The starting design was a nanobody modelled against a bacterial DUF86 domain-containing protein, with its CDR loops and one face of its framework resting on the target's helices and the loops beside them.

Target sequence: MPPDRKDAARLWDMLDSARTILKYTSGYSYENFLADRKTRDAVERNLEIIGEAARCVSEQTRMLHPGIPWKSIIGLRNILTHDYGGISPEIVWSVVEMKLRPLIRELEGMGLEDHPQSK

Starting nanobody: EVQLVESGGGVVQPGRSLRLSCAASGFSLSTGVSHWVRQAPGKGLEWIGYITKSGITKYNPSLKSLVTISRDDSTNTLYLQMNSLRAEDTAIYYCAKYLIYYDSSGNLVLAIYWGKGTLVTVSS

Predicted starting complex, target first:
């Protein structure tokens, strides 16, 4: 099986963007989130980044980590890029509140941080 | 040279137990994450579970009560214990290991190494 040289970078993009969303929404209530368009736009952009990176991760890597909800992550990105009616802030907030920390835990368990991508 | 070799497959009766082995050479199983995966005839690959370098295990929820993954660092061998085998457990069983390393250009790479597999047939 040939190695996929880009999977590590794609997984790092998912992890970094998920952590960025949590940083941006730290201490927020839903009311704060609803009132803050700049933060909502930034969160949605980072969810698109996560979804695009997830879509590009090789099938072999995805199959080895079924605890990550690959189809749901990619599906959300598709809604964010193709749904001209927009996405409900409630759905976006539920992702922030309920889905990102489990995703981060799964990605951290893969061993990516044993080889940091820092200068 | 990185190599994974599964063994312990064969024909077993339903209800019996079987232990599969995966001997690793060219790297240590105590680094990163090691997996067991199976492929039943005519079906796609099904993930069974993994074990981390610290020994934490995770399993496919549909198999969780039937399997146990363990590792012996002194022999560099990964194990899959399977209990209460059923006809639908007939498959080729693979161990897989991904390695994360820097290539010669300084890029972080994820490479997945697979064994050749061992056939388990559950038949009365």
């Amino acid at each position: 099986m040939p190695p996929d040289r880009k999977d590590a970078a794609r997984l790092w993009d998912m992890l970094d963007s998920a952590r960025t969303i949590l940083k941006y929404t730290s201490g927020y209530s839903y009311e704060n989130f609803l009132a803050d368009r700049k933060t909502r736009d930034a969160v949605e952009r980072n969810l698109e980044i996560i979804g695009e990176a997830a879509r590009c991760v090789s099938e072999q890597t995805r199959m080895l980590h079924p605890g990550i909800p690959w189809k749901s992550i990619i599906g959300l990105r598709n809604i964010l890029t193709h749904d001209y009616g927009g996405i409900s802030p409630e759905i976006v907030w539920s992702v922030v509140e309920m889905k990102l920390r489990p995703l981060i835990r799964e990605l951290e368990g893969m061993g990516l941080e044993d080889h940091p991508q820092s200068k | 040279e990185v190599q994974l070799v599964e063994s312990g497959g064969g024909v077993v009766q339903p209800g019996r137990s079987l232990r599969l082995s995966c001997a690793a050479s060219g790297f240590s199983l105590s680094t990163g994450v090691s997996h067991w995966v199976r492929q039943a005839p005519g079906k796609g690959l099904e993930w069974i579970g993994y074990i981390t370098k610290s020994g934490i295990t995770k399993y496919n929820p549909s198999l969780k009560s039937l399997v146990t993954i363990s590792r012996d660092d002194s022999t560099n061998t990964l194990y899959l214990q399977m209990n209460s085998l059923r006809a639908e457990d007939t498959a080729i069983y693979y161990c897989a290991k991904y390695l994360i390393y820097y290539d010669s250009s300084g890029n972080l790479v994820l490479a997945i190494y697979w064994g050749k597999g061992t056939l388990v047939t559950v038949s009365s």

All structures here were predicted, and the binding outcomes were computed from them, not measured. Residues are numbered sequentially along each chain, without an antibody numbering scheme.

The nanobody's framework residues Val37, Leu45, Trp47 and Trp114 covered a hydrophobic patch around target Met63 and Leu64. From CDR2, Lys53 and Lys58 formed salt bridges with target Asp114 and Glu106, respectively. CDR3 set Tyr98 against target His65 and Met110, and reached on to the target's Arg5, Ala8 and His115.

## Design 1: positions 58 and 109

Lys58→Tyr + Val109→Glu made the nanobody a far poorer predicted binder. Lys58 had paired with target Glu106, and Val109 had rested against target Arg5. The variant could not be placed reliably, so its contacts are unknown. Tyrosine cannot form the salt bridge, a plausible cost, though the glutamate may also have contributed.

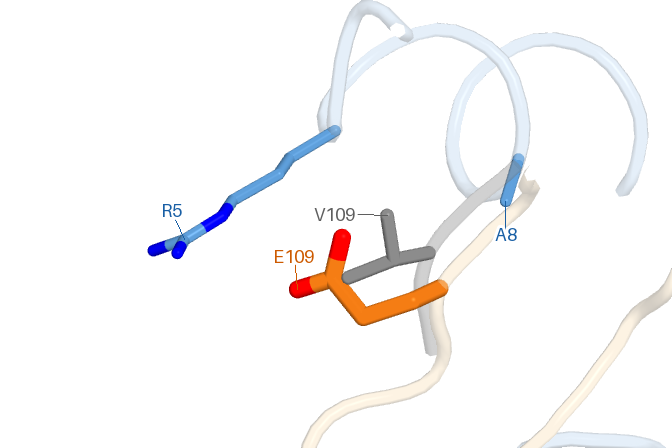
Val109→Glu near target Arg5 and Ala8, with the old side chain in gray, the new one in orange and target residues in blue. These views use one predicted model apiece and draw its polar contacts as dashes; the text counts only contacts that most of the models share.

## Design 2: position 108

With Leu108→Tyr, predicted binding was much weaker than for the starting design. This CDR3 leucine had sat against target Ala8 and His115, and no dependable binding mode emerged with tyrosine. A rigid ring with a polar tip may suit that surface poorly.

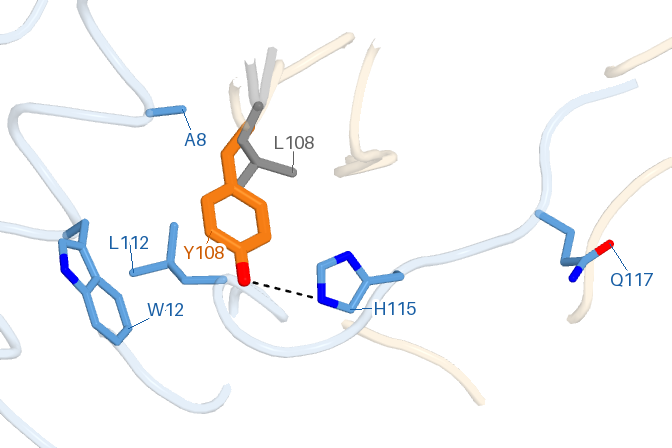
Leu108→Tyr among target Ala8, Trp12, Leu112, His115 and Gln117.

## Design 3: position 109

Val109→Ser was predicted to be advantageous, and this design became the running best. Serine lay against target Arg5 just as valine had. A small polar side chain is a reasonable neighbor for arginine, but the unchanged contact does not explain the gain.

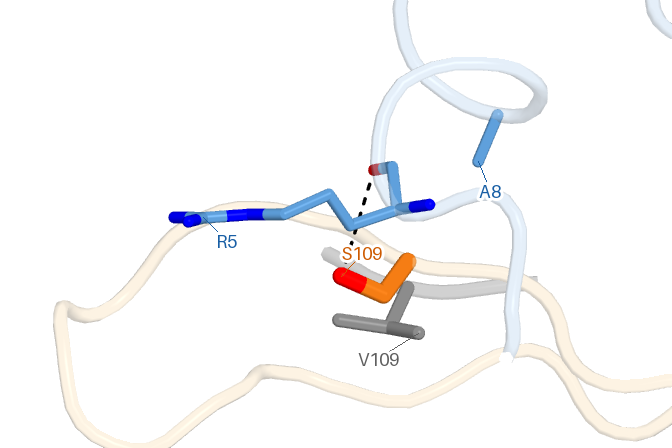
Val109→Ser beside target Arg5 and Ala8.

## Design 4: positions 100 and 108

Ile100→Thr + Leu108→Ser weakened predicted binding. In the running best, Ile100 touched target Leu112 and His115 and hydrogen-bonded to the latter through its backbone, while Leu108 met target Ala8, Trp12, His115 and Gln117. The variant's placement was uncertain, but two smaller, polar side chains probably gave up useful hydrophobic packing.

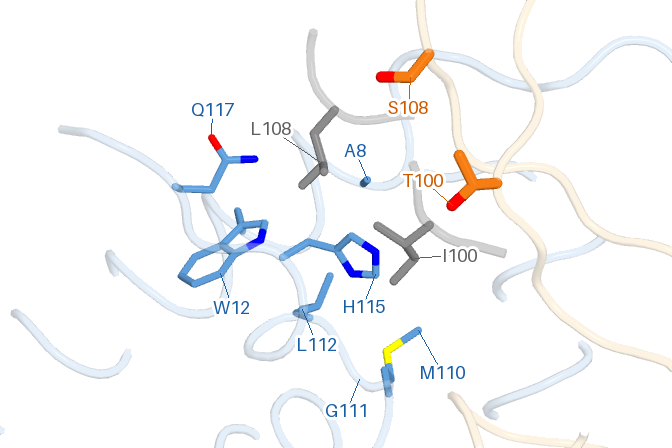
Ile100→Thr + Leu108→Ser, overlaid on the earlier pose, near target Ala8, Trp12, Leu112 and His115.

## Design 5: positions 58, 101 and 112

Lys58→Arg + Tyr101→Val + Ile112→Glu was predicted to destabilize the complex severely. Lys58 had bridged to target Glu106, Tyr101 had only grazed target His115, and Ile112 had leaned on target Gln60 and Leu64. No trustworthy pose was found. A charge beside that leucine is a likely culprit, although the three effects cannot be separated.

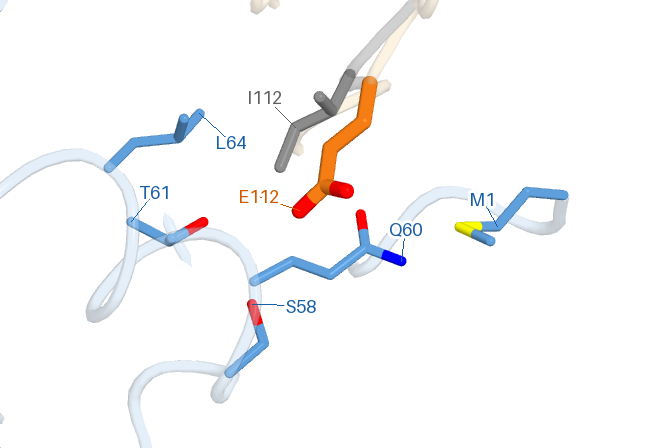
Ile112→Glu, laid onto the earlier pose, near target Gln60, Thr61 and Leu64.

## Design 6: positions 53, 98 and 112

Lys53→Arg + Tyr98→Arg + Ile112→Thr gave a much poorer predicted binder. At stake were Lys53's salt bridge to target Asp114, Tyr98's hydrogen bonds to target His65 and the Met110 backbone, and Ile112's packing against target Gln60 and Leu64. The new geometry was unresolved. Arginine may be a poor partner for the histidine, and threonine offers less nonpolar surface than isoleucine.

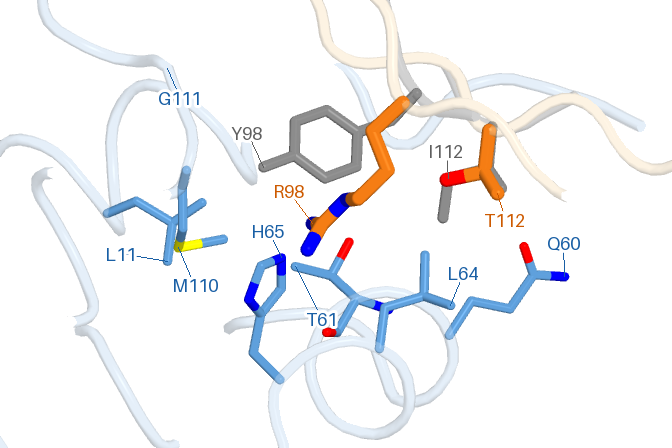
Tyr98→Arg + Ile112→Thr, superimposed on the earlier pose, with target Gln60, Leu64, His65 and Met110.

## Design 7: positions 100, 107 and 109

After Ile100→His + Asn107→Tyr + Ser109→Tyr, predicted binding fell sharply. Ile100 had contacted target Leu112 and His115, Ser109 had contacted target Arg5, and Asn107 had lacked a regular partner. Three new rings might crowd or reshape CDR3, but there was no reliable structure to confirm this.

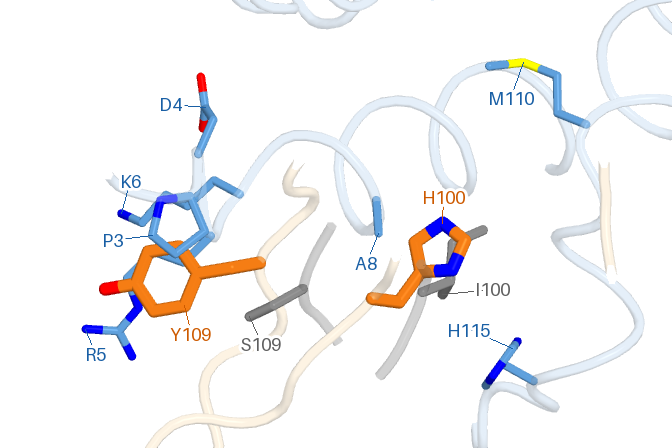
Ile100→His + Ser109→Tyr, placed on the earlier pose, near target Arg5, Ala8, Met110 and His115.

## Design 8: position 58

Lys58→Thr was predicted to be damaging. The salt bridge with target Glu106 disappeared, and the short, neutral threonine made no lasting contact in its place. As the only mutation, it suggests that lysine's reach and positive charge were useful here.

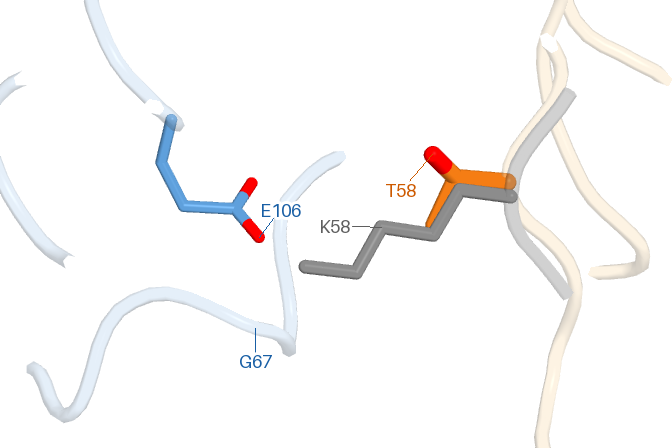
Lys58→Thr near target Gly67 and Glu106.

## Design 9: positions 52 and 107

Thr52→Asn + Asn107→Arg produced a poorer predicted binder. Both residues at CDR2 position 52 merely brushed target Gly109, and neither at 107 engaged the target consistently. Elsewhere, binder Tyr102 and Leu108 lost their packing against target His115, while Tyr102 picked up target Pro116. The cost may therefore have come indirectly, through a shift in CDR3.

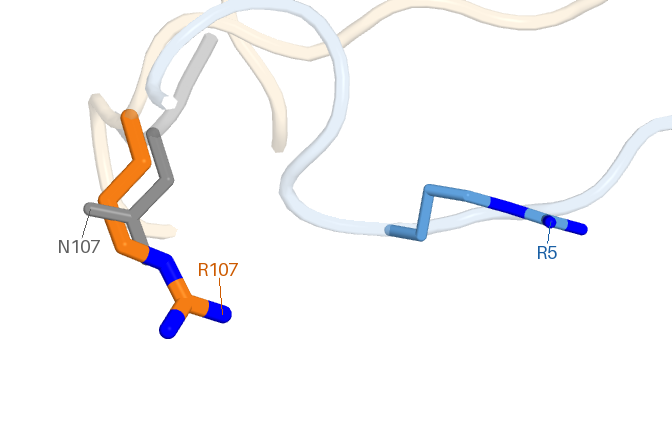
Asn107→Arg shown with target Arg5.

## Design 10: positions 58 and 108

Lys58→Leu + Leu108→Asn was predicted to be highly damaging, and left the nanobody without a well-defined position. Leucine could not replace the charge pairing with target Glu106, while asparagine put a polar amide where Leu108 had met target Ala8, Trp12, His115 and Gln117. Either mismatch could have mattered.

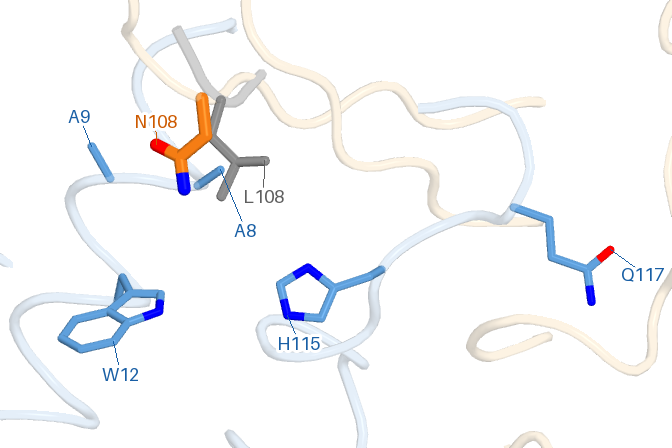
Leu108→Asn among target Ala8, Trp12, His115 and Gln117.

## Design 11: position 107

On its own, Asn107→Arg made predicted binding weaker. Neither side chain held a steady contact with the target, so the interface offers no explanation. This mutation may also have accounted for the decline in design 9.

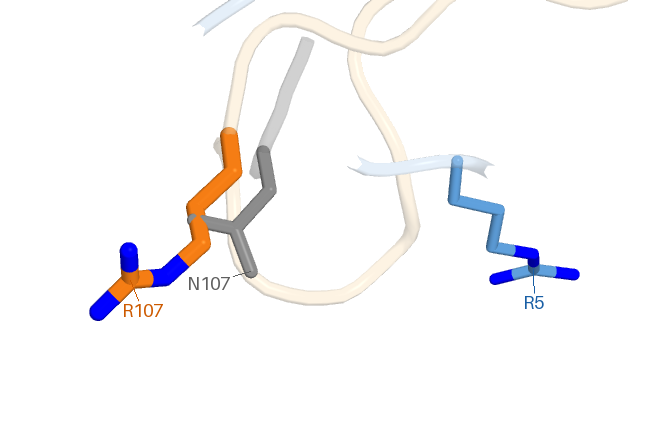
The single Asn107→Arg mutation, with target Arg5.

## Design 12: positions 52, 98 and 113

Thr52→Asn + Tyr98→Glu + Tyr113→Leu was predicted to stabilize the complex greatly, and all three joined Ser109 in the new running best. Asn52 now settled against target Gly109. Glu98 kept the hydrogen bond and packing with target His65 but gave up tyrosine's contacts with target Met110. Binder position 113 had no consistent partner before or after.

Around them, binder Val33 and His35 gained contact with target His65, and binder Tyr50 formed a hydrogen bond to target Glu106. In exchange, Val37 left target Met63, and hydrogen bonds from Ile100 to target His115 and from Tyr102 to target Pro116 were lost. A carboxylate is a good acceptor for histidine, and the smaller side chain may have let its neighbors close in. Still, the gain belongs to the three mutations together.

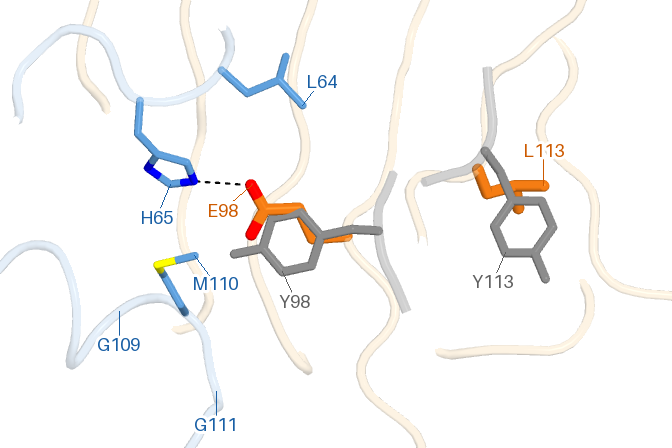
Tyr98→Glu + Tyr113→Leu with target Leu64, His65, Gly109 and Met110.

## Design 13: positions 35, 102 and 112

His35→Leu + Tyr102→Phe + Ile112→Thr left predicted binding far weaker. His35 in CDR1 had lain against target Leu64 and His65, and Ile112 against target Gln60 and Leu64. Tyr102 had touched target His115 and Gln117, hydrogen-bonding to the latter's backbone. The variant's pose was too uncertain to read, but disturbing two neighbors of target Leu64 while removing a hydroxyl could have cost both packing and polar contacts.

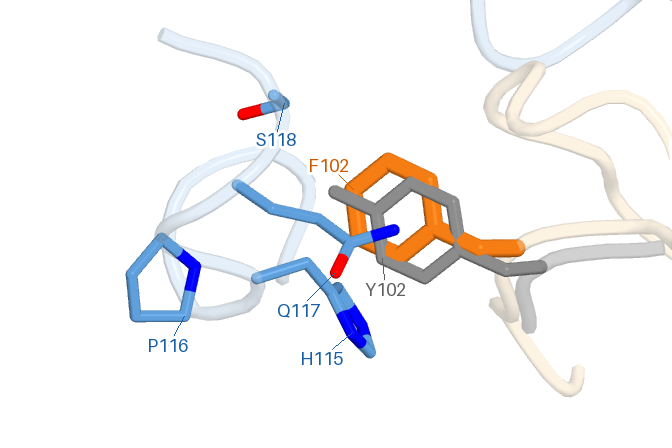
Tyr102→Phe beside target His115, Pro116, Gln117 and Ser118.

## Design 14: positions 109, 111 and 113

Ser109→Pro + Ala111→Glu + Leu113→Tyr was predicted to destabilize the complex. In the running best, Ser109 hydrogen-bonded to the backbone of target Arg5, whereas proline, which has no donor, only skimmed that residue. Binder positions 111 and 113 remained without steady partners. Ile100 gained target Ala8, but Tyr102 lost its packing with target His115, suggesting a less favorable arrangement of CDR3.

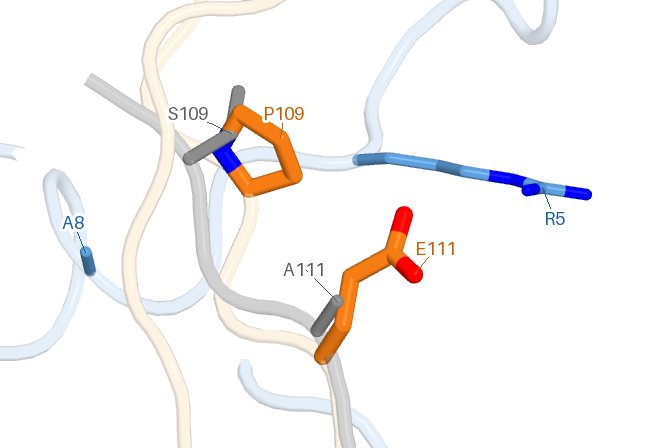
Ser109→Pro + Ala111→Glu with target Arg5 and Ala8.

## Design 15: positions 107 and 109

Asn107→Arg + Ser109→Val yielded a better predicted binder, which became the running best. Arg107 still had no regular contact, and valine traded serine's hydrogen bond to the target Arg5 backbone for light contact with target Arg5 and Ala8. These contacts do not account for the improvement. Arginine had fared worse than asparagine in design 11, and serine better than valine in design 3, so their value apparently depended on each other or on the mutations from design 12.

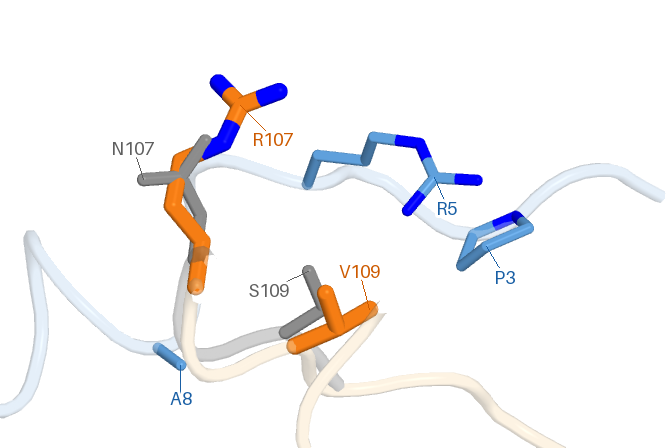
Asn107→Arg + Ser109→Val with target Pro3, Arg5 and Ala8.

## Design 16: position 108

Leu108→Trp was predicted to be tolerated, with binding about unchanged, and was not carried forward. Leucine had by now touched only target Ala8, while tryptophan also reached target Ala9, Trp12 and Leu112. Binder Arg107 gained target Arg5, and binder Leu110 gained packing with target Asp7 and a backbone hydrogen bond with target Asp4. Two losses may have offset this: Tyr102's hydrogen bond to target Gln117 and Trp114's contact with target Gln60. Since this large ring fitted, size alone seems an unlikely explanation for tyrosine's result in design 2, though the surrounding sequence differed.

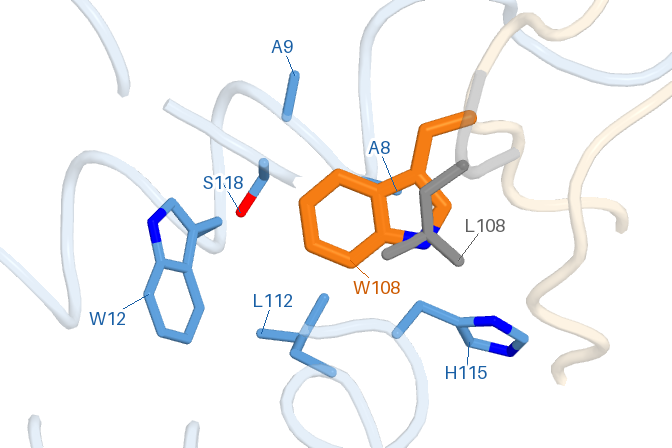
Leu108→Trp among target Ala8, Ala9, Trp12 and Leu112.

## Design 17: positions 98, 102 and 108

With Glu98→Arg + Tyr102→Asn + Leu108→Ile, the nanobody was a far poorer predicted binder, and no convincing complex emerged. Arginine reversed the charge facing target His65, asparagine removed the ring that had rested on target His115 and Gln117, and isoleucine altered the shape beside target Ala8. Both designs containing Arg98 fared badly, which casts suspicion on it, although it was never tried alone.

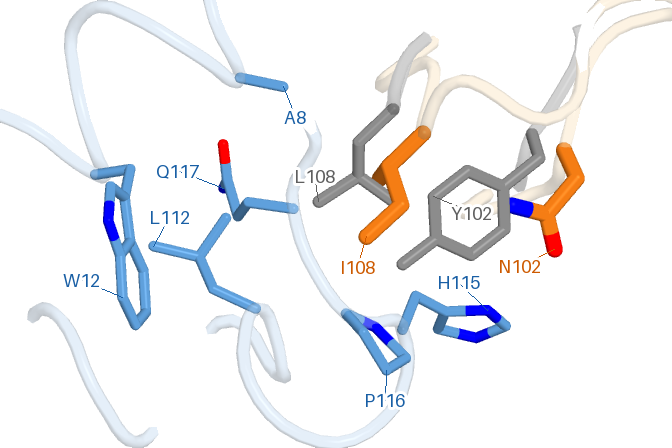
Tyr102→Asn + Leu108→Ile near target Ala8, Trp12, His115 and Gln117.

## What the predictions favor

The best design overall was design 15, a far better predicted binder than the start, with a confidently modelled interface. It carried Thr52→Asn + Tyr98→Glu + Asn107→Arg + Tyr113→Leu, with position 109 back at its original valine.

Final nanobody: EVQLVESGGGVVQPGRSLRLSCAASGFSLSTGVSHWVRQAPGKGLEWIGYINKSGITKYNPSLKSLVTISRDDSTNTLYLQMNSLRAEDTAIYYCAKELIYYDSSGRLVLAILWGKGTLVTVSS

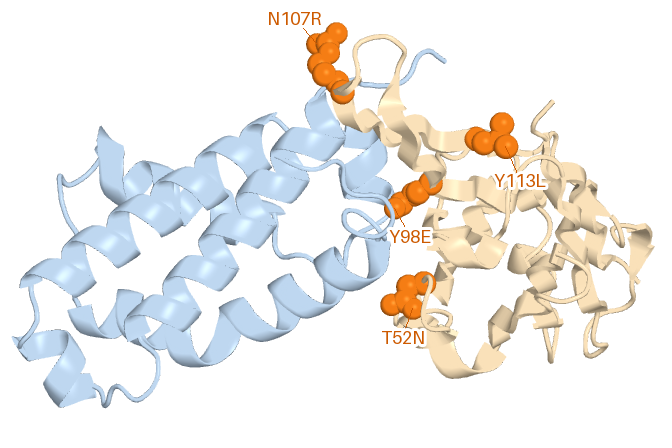
The final complex, with the target in pale blue, the nanobody in pale orange and side chains that differ from the start as orange spheres.

The predictions favor hydrophobic cover for target Met63 and Leu64, supplied by binder Leu45, Trp47, Ile112 and Trp114, with His35 alongside. They also favor positive charges facing the target's acids: Lys58 for Glu106 and, on less direct evidence, Lys53 for Asp114. Target His65 appears to want a hydrogen-bond acceptor at binder position 98, where glutamate did best in company with Asn52 and Leu113.

Further along CDR3, the favored side chains are nonpolar Ile100 against target Leu112, aromatic Tyr102 against target His115 and Gln117, and leucine or tryptophan at 108 against target Ala8. Binder positions 107 and 109 showed no fixed preference and are best judged in context.

The clearest changes to avoid are removing the charge of binder Lys58 and placing tyrosine at 108. Arginine at 98 and polar replacements for binder Ile100, Leu108 or Ile112 also accompanied weaker predicted binding, though only in designs with several mutations.